# Editing a minibinder against serine acetyltransferase

The target is serine acetyltransferase from Gammaproteobacteria.

Target sequence: MTYQRPTRYFNAVSLYRCYRGDPGTGFTPLRKFAEALNYFLFNCSIPAACVIGDRTYCSHRGMSVVIHPQSVIGDDCVIGTCVTLGGRGKGMEGAPRIGNNVYIATGAKILGPVSIGDNAVIGANSVVLHDVAANQTVVGIPATPLPAQPRDSSEMAA

Starting binder sequence: SERERLKRAIRALFRRIDAEFERILRELERELREHPGDPRAFREYLREYRENLERYRRYQRIKRKVERIMANN

Every structure and outcome here is computed, with no laboratory measurement behind it.

## Round 1

I10V, F21T and I62T together come out level with the starting design in the prediction, so it remains the incumbent. Binder V10 and T21 still meet target F33 and F10, respectively, while T62 trades target L37 and L41 for F40. Smaller side chains appear tolerable at these positions.

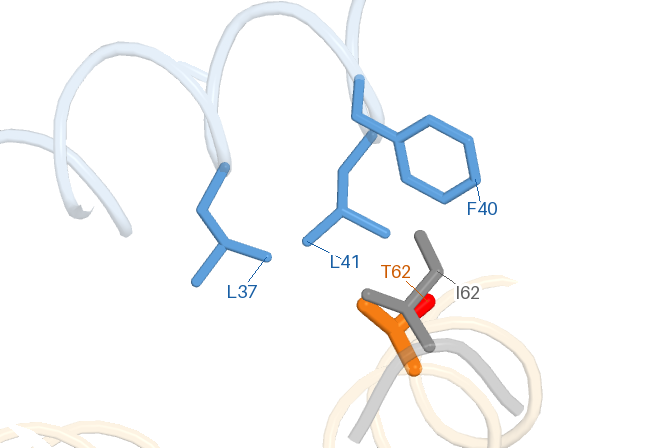
I62T is shown with the old side chain in gray, the new one in orange, and target L37, F40 and L41 in blue. Throughout, dashed lines are the polar contacts of just the one model drawn; the discussion ignores those that don't recur across predictions.

## Round 2

L6M, I17P and E31F are predicted to destabilize the complex severely and are dropped. In the incumbent, L6 rests on target P29 and L30, I17 meets target L15 and C18, and E31 pairs with target R8. The variant cannot be placed reliably. Proline inside the first helix is a plausible cause, since it lacks the backbone NH that helical hydrogen bonding requires.

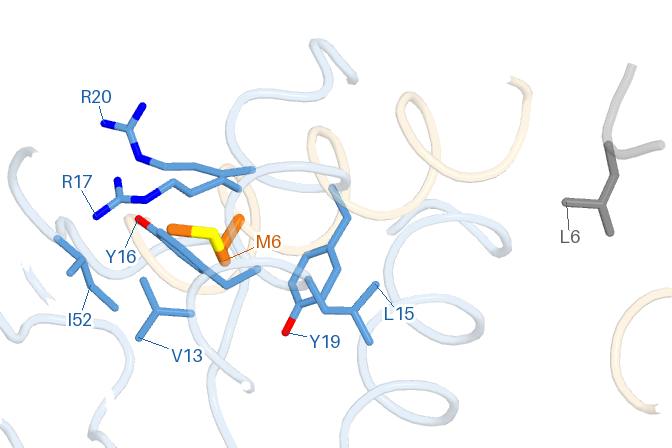
L6M is overlaid on the incumbent's pose, with target residues including L15, Y16 and Y19.

## Round 3

With L6Y and E27L, the binder comes out behind the incumbent in the prediction. Binder Y6 keeps target P29 and L30 and adds F27, while L27 reaches target R8. However, binder I10 loses target F33, and R55 no longer lies against target R61. The new contacts may come at the expense of existing packing.

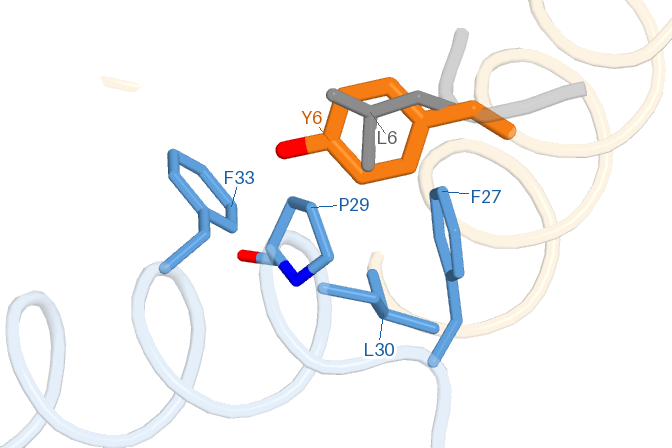
L6Y is shown with target F27, P29, L30 and F33.

## Round 4

A9W and E27D are predicted to destabilize the complex, so the incumbent stays. The tryptophan keeps alanine's contact with target L30 and adds G24 and F27; binder position 27 has no consistent partner before or after. Binder L13 loses target L30, suggesting that the bulky ring may shift how the helix sits.

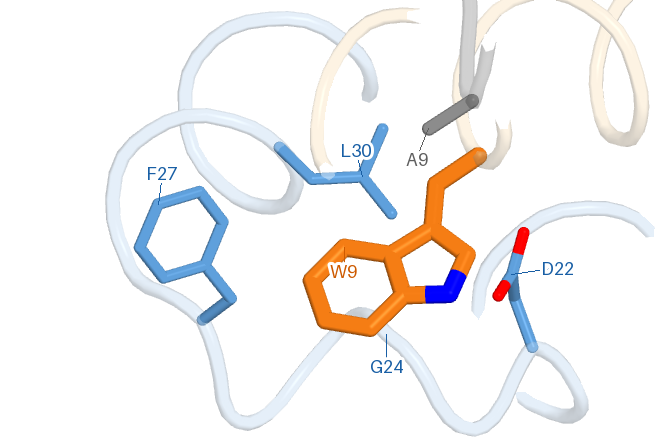
A9W appears with target D22, G24, F27 and L30.

## Round 5

The pair L13R and E27R comes out far behind in the prediction and is discarded. The incumbent's L13 sits among target C18, Y19, L30, F33 and A34, whereas its E27 makes no lasting contact. The variant's placement is uncertain, but burying a charge in that hydrophobic pocket is a likely penalty.

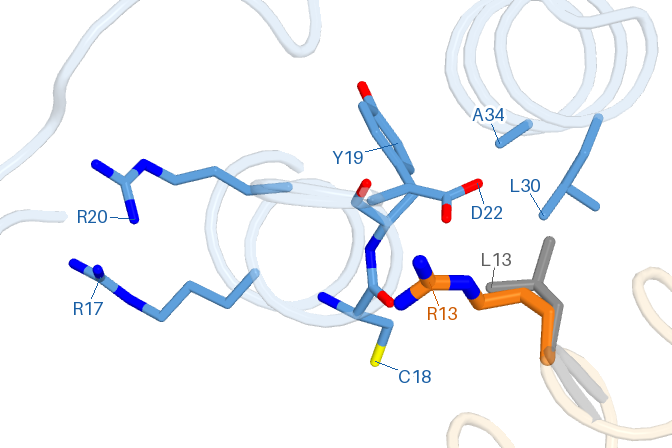
L13R is superimposed on the incumbent's pose, with target residues including C18, Y19, L30 and A34.

## Round 6

I10E and E51Y put the design behind the incumbent in the prediction. Binder position 10 moves from target F33 to L30, and binder L13 also loses F33. Y51 lies against target R61 but forfeits glutamate's salt bridge to it and hydrogen bond to target Y9. Either the charge beside a nonpolar patch or the lost polar contacts could be responsible.

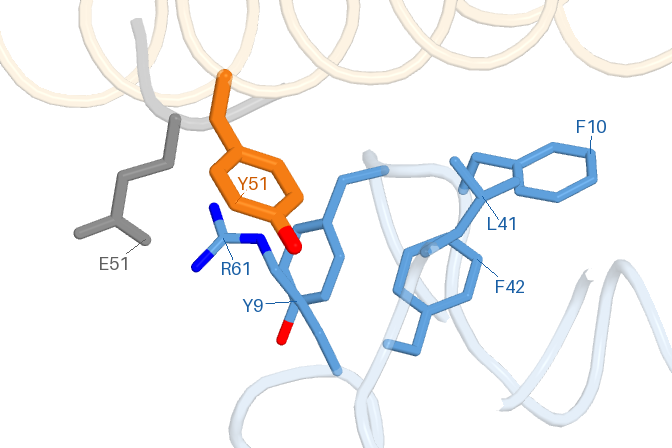
E51Y is shown with target Y9, F10, L41, F42 and R61.

## Round 7

Combining L13F, R16P and F21H is predicted to destabilize the complex greatly, and the incumbent stands. Its L13 occupies the pocket by target Y19, R16 hydrogen-bonds to the backbone of target C18, and F21 meets target F10. No dependable arrangement emerges for the variant. A helix distorted by proline and an overfilled pocket are both plausible.

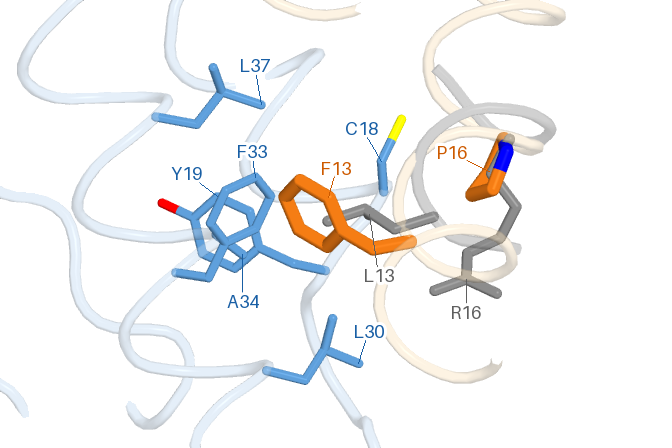
L13F and R16P are overlaid on the incumbent's pose, with target residues including C18, Y19 and F33.

## Round 8

I24L and E44Q come out ahead in the prediction, and both enter the new incumbent. Binder L24 keeps target F10 and adds R8, while Q44 only grazes target Q4 and T7, where glutamate had no consistent contact. Binder Y45 gains target R5, and E48 gains target T7 and a hydrogen bond to the R8 backbone. A closer fit along this target loop may explain the gain, though neither edit is tested alone.

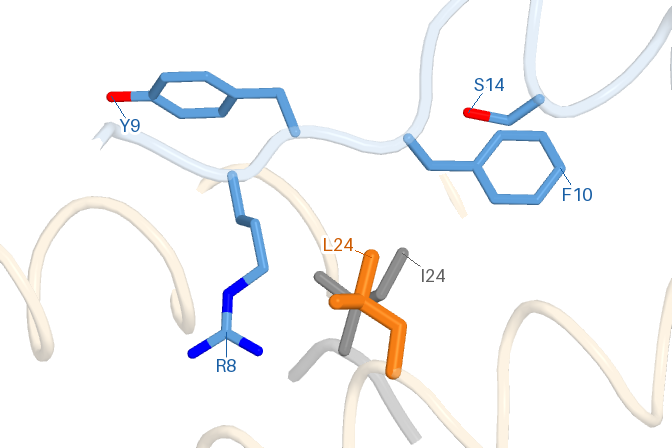
I24L appears with target R8, Y9, F10 and S14.

## Round 9

L28F and Y59N are predicted to destabilize the complex and are not kept. Binder F28 rests on target R8, which leucine only brushed, but N59 gives up most of tyrosine's contact with target L41. The salt bridge from binder E31 to target R5 also disappears. A short polar side chain may cover L41 poorly, although the two edits cannot be separated here.

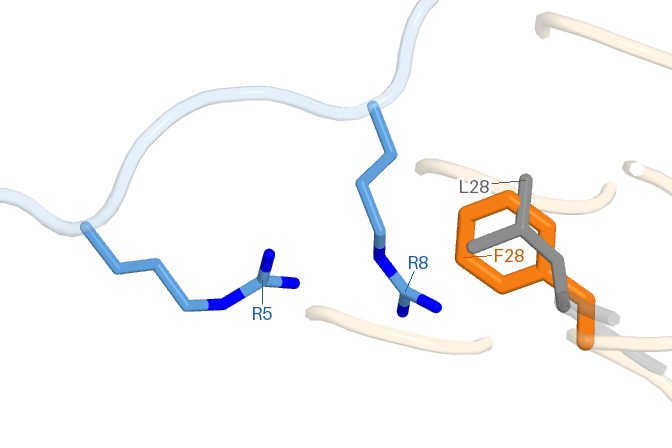
L28F is shown with target R5 and R8.

## Round 10

A9G, E20A and R55T are predicted to stabilize the complex, and this variant becomes the incumbent. Binder G9 and A20 largely withdraw from target L30 and C18, respectively. T55 loses arginine's hydrogen bond to the target L41 backbone but keeps target F42 and hydrogen-bonds to target R61. Binder E48 also gains a salt bridge to target R8. Removing a positive charge beside R61 plausibly relieves repulsion, but the credit belongs to the set.

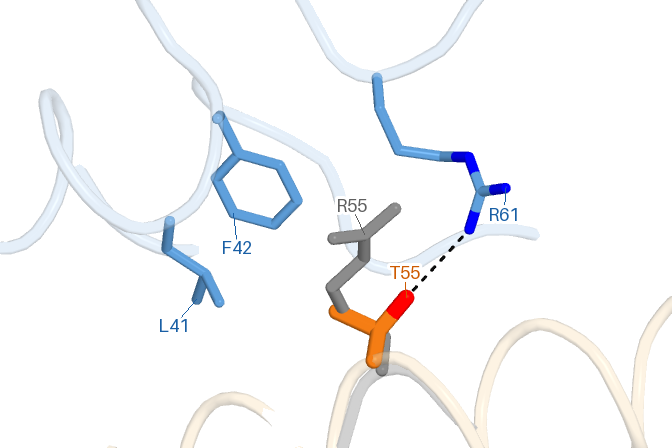
R55T appears with target L41, F42 and R61.

## Round 11

E31N and E48R leave the prediction essentially unchanged, and the incumbent stays. Both glutamates' salt bridges to target R8 vanish, although binder R48 still lies along target R8 and Y9. These charge pairs seem dispensable, perhaps because water competes for them.

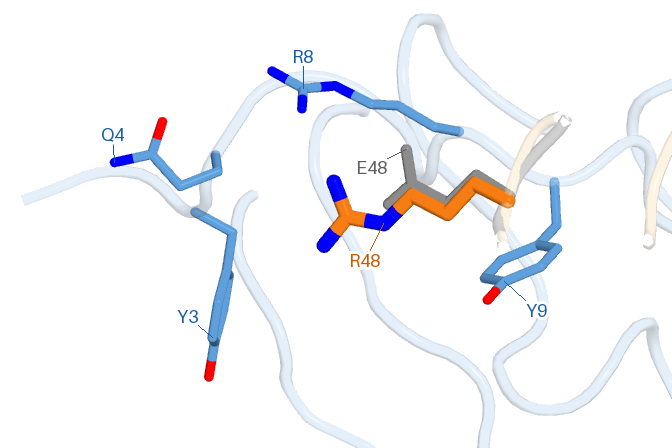
E48R is shown with target Y3, Q4, R8 and Y9.

## Round 12

The variant with E48V and E51L ties with the incumbent in the prediction and is set aside. Salt bridges to target R8 and R61 are lost, while both new side chains touch target Y9. Contact with that ring may matter more than charge at these positions.

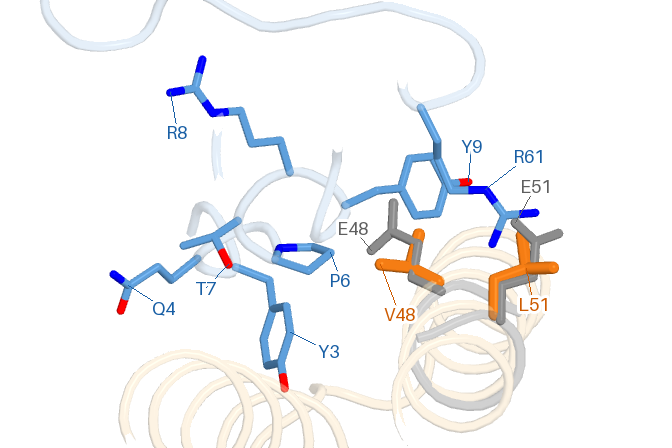
E48V and E51L appear with target residues including R8, Y9 and R61.

## Round 13

A12G, F21V and E48A have little predicted effect and are not adopted. Binder position 12 still only skims target D22, and V21 keeps target F10. A48 stays against target R8 and Y9 without the salt bridge, so even small side chains seem able to maintain contact with this loop.

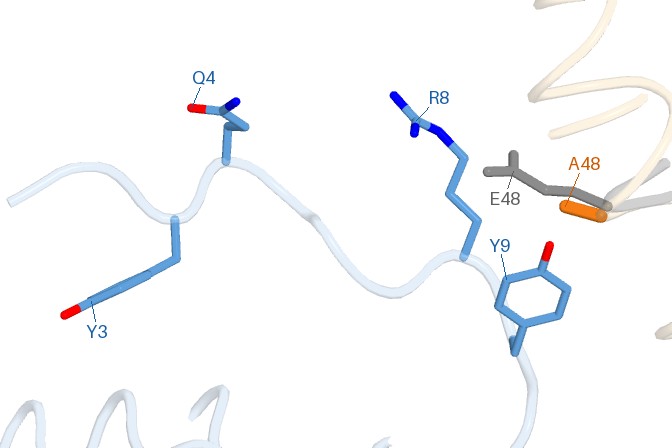
E48A is shown with target Y3, Q4, R8 and Y9.

## Round 14

Q44F, E48Y and R58M come out even in the prediction, leaving the incumbent in place. Binder F44 loses a marginal contact with target Y9, while Y48 keeps target R8 and Y9 without the charge pair. M58 still rests on target L41 but lacks arginine's hydrogen bond to its backbone, suggesting that this bond is not essential.

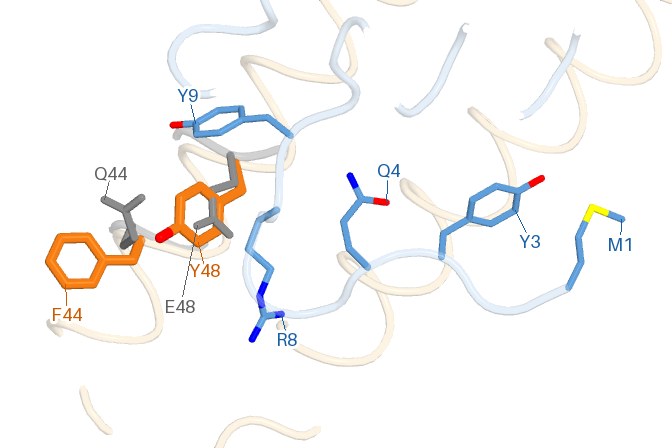
E48Y and Q44F appear with target M1, Y3, Q4, R8 and Y9.

## Round 15

L13A, R16V and Y59F fall far behind the incumbent in the prediction. Binder A13 touches only target L30, abandoning C18, Y19, F33 and A34. V16 meets target C18 but loses the hydrogen bonds to the C18 and G21 backbones. Since F59 keeps target L41 and adds L37, the emptied pocket and missing hydrogen bonds are the likelier causes.

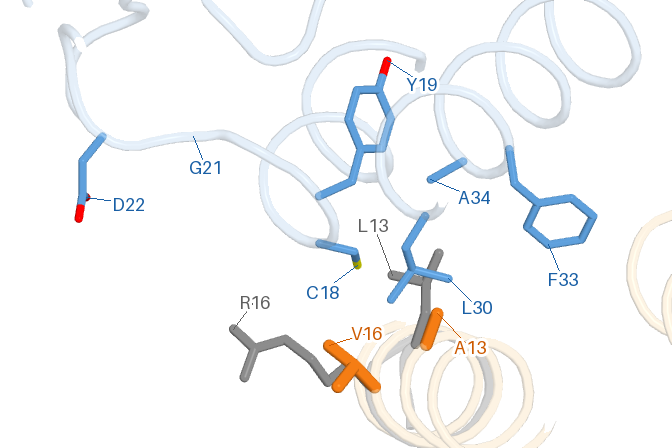
L13A and R16V are shown with target residues including C18, Y19, G21 and F33.

## Round 16

Predicted stability holds steady with E2Q, L28F and I62R, and the incumbent is retained. Binder Q2 keeps target F27, F28 settles against target R8, and R62 exchanges target L37 for a glancing contact with F40. Tolerance of L28F here points toward Y59N as the liability in round 9, although the backgrounds differ.

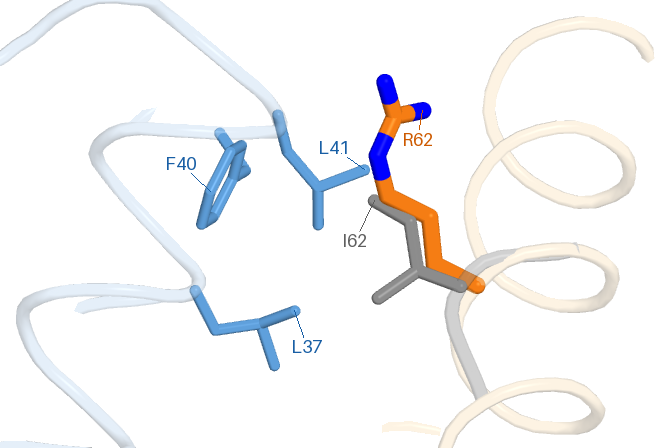
I62R appears with target L37, F40 and L41.

## Round 17

A20E, P39G and Q44R come out level in the prediction and are not carried forward. Binder E20 meets target F10, and position 39 remains without a partner. R44 hydrogen-bonds to the backbone of target R5 but brings two positive charges together, effects that may cancel. Restoring glutamate without evident cost hints that E20A contributes little to the gain in round 10.

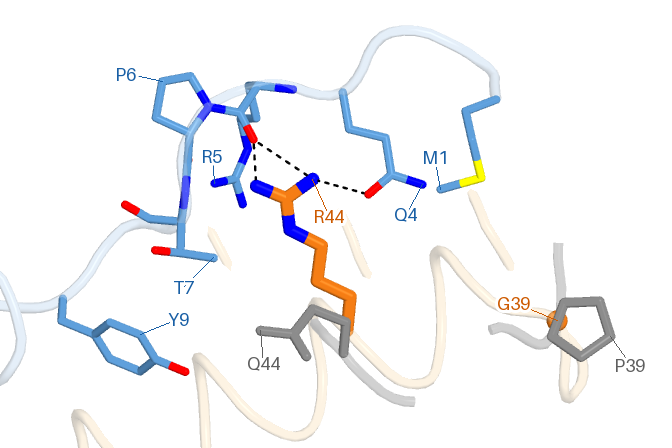
Q44R and P39G are shown with target residues including Q4, R5 and Y9.

## Round 18

L13W and F21T are predicted to destabilize the complex sharply and are dropped. Binder W13 keeps target Y19 and A34 but trades C18 and F33 for D22, T25 and L30, and binder R16 loses its hydrogen bond to target G21. T21 retains target F10 and is tolerated in round 1, so the likelier problem is a tryptophan too large for leucine's pocket.

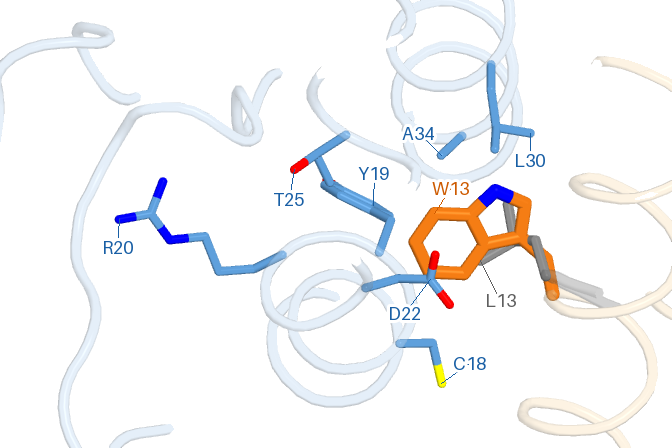
L13W appears with target residues including C18, Y19, D22, T25 and A34.

## Round 19

With I17V and L28N, the design comes out on a par with the incumbent in the prediction and does not replace it. Binder V17 preserves isoleucine's contacts with target L15 and C18, and position 28 still only brushes target R8. A slightly smaller hydrophobic residue seems sufficient at position 17.

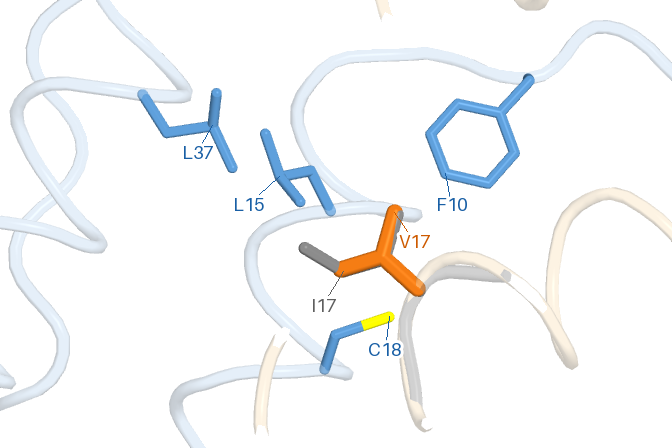
I17V is shown with target F10, L15, C18 and L37.

## The resulting design and what the predictions favor

The best design is the incumbent from round 10, which carries A9G, E20A, I24L, E44Q and R55T. It comes out far ahead of the starting design in the prediction, with a confidently modelled interface.

Final binder sequence: SERERLKRGIRALFRRIDAAFERLLRELERELREHPGDPRAFRQYLREYRENLETYRRYQRIKRKVERIMANN

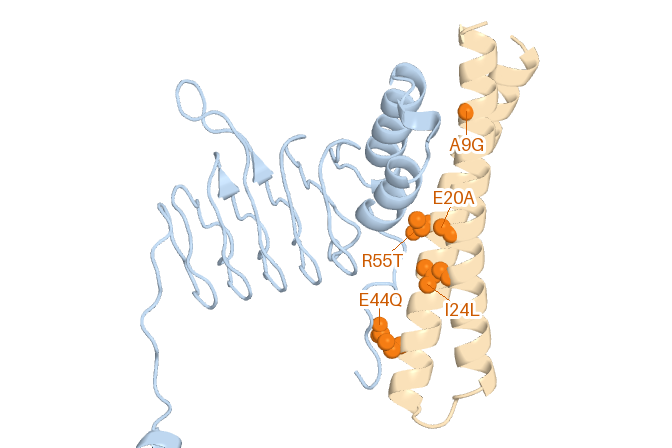
The whole final complex shows the target in pale blue, the binder in pale orange, and side chains that differ from the start as orange spheres.

The predictions favor a hydrophobic face on the binder's first helix, centered on L13 among target C18, Y19, F33 and A34. Every variant with alanine, arginine, phenylalanine or tryptophan there falls far behind, although each carries other edits. Binder L6, I10, F14 and I17 extend this face, and R16 ties it to the target backbone. Farther along, binder F21 and L24 cover target F10, with smaller residues tolerated at position 21.

On the second helix, the favored design has a small, neutral hydrogen-bonding residue at position 55 beside target R61, and an aromatic residue at 59 over target L41. Binder N52 hydrogen-bonds to the target loop's backbone, though it is never varied. Binder positions 48 and 51 accept varied side chains that stay against target Y9, and their salt bridges appear optional.

The predictions argue against proline within the first helix, charge at binder positions 10 and 13, and bulky rings at 6, 9 and 13. Overall, they favor side chains sized to the target's hydrophobic patches over larger ones that merely reach more residues.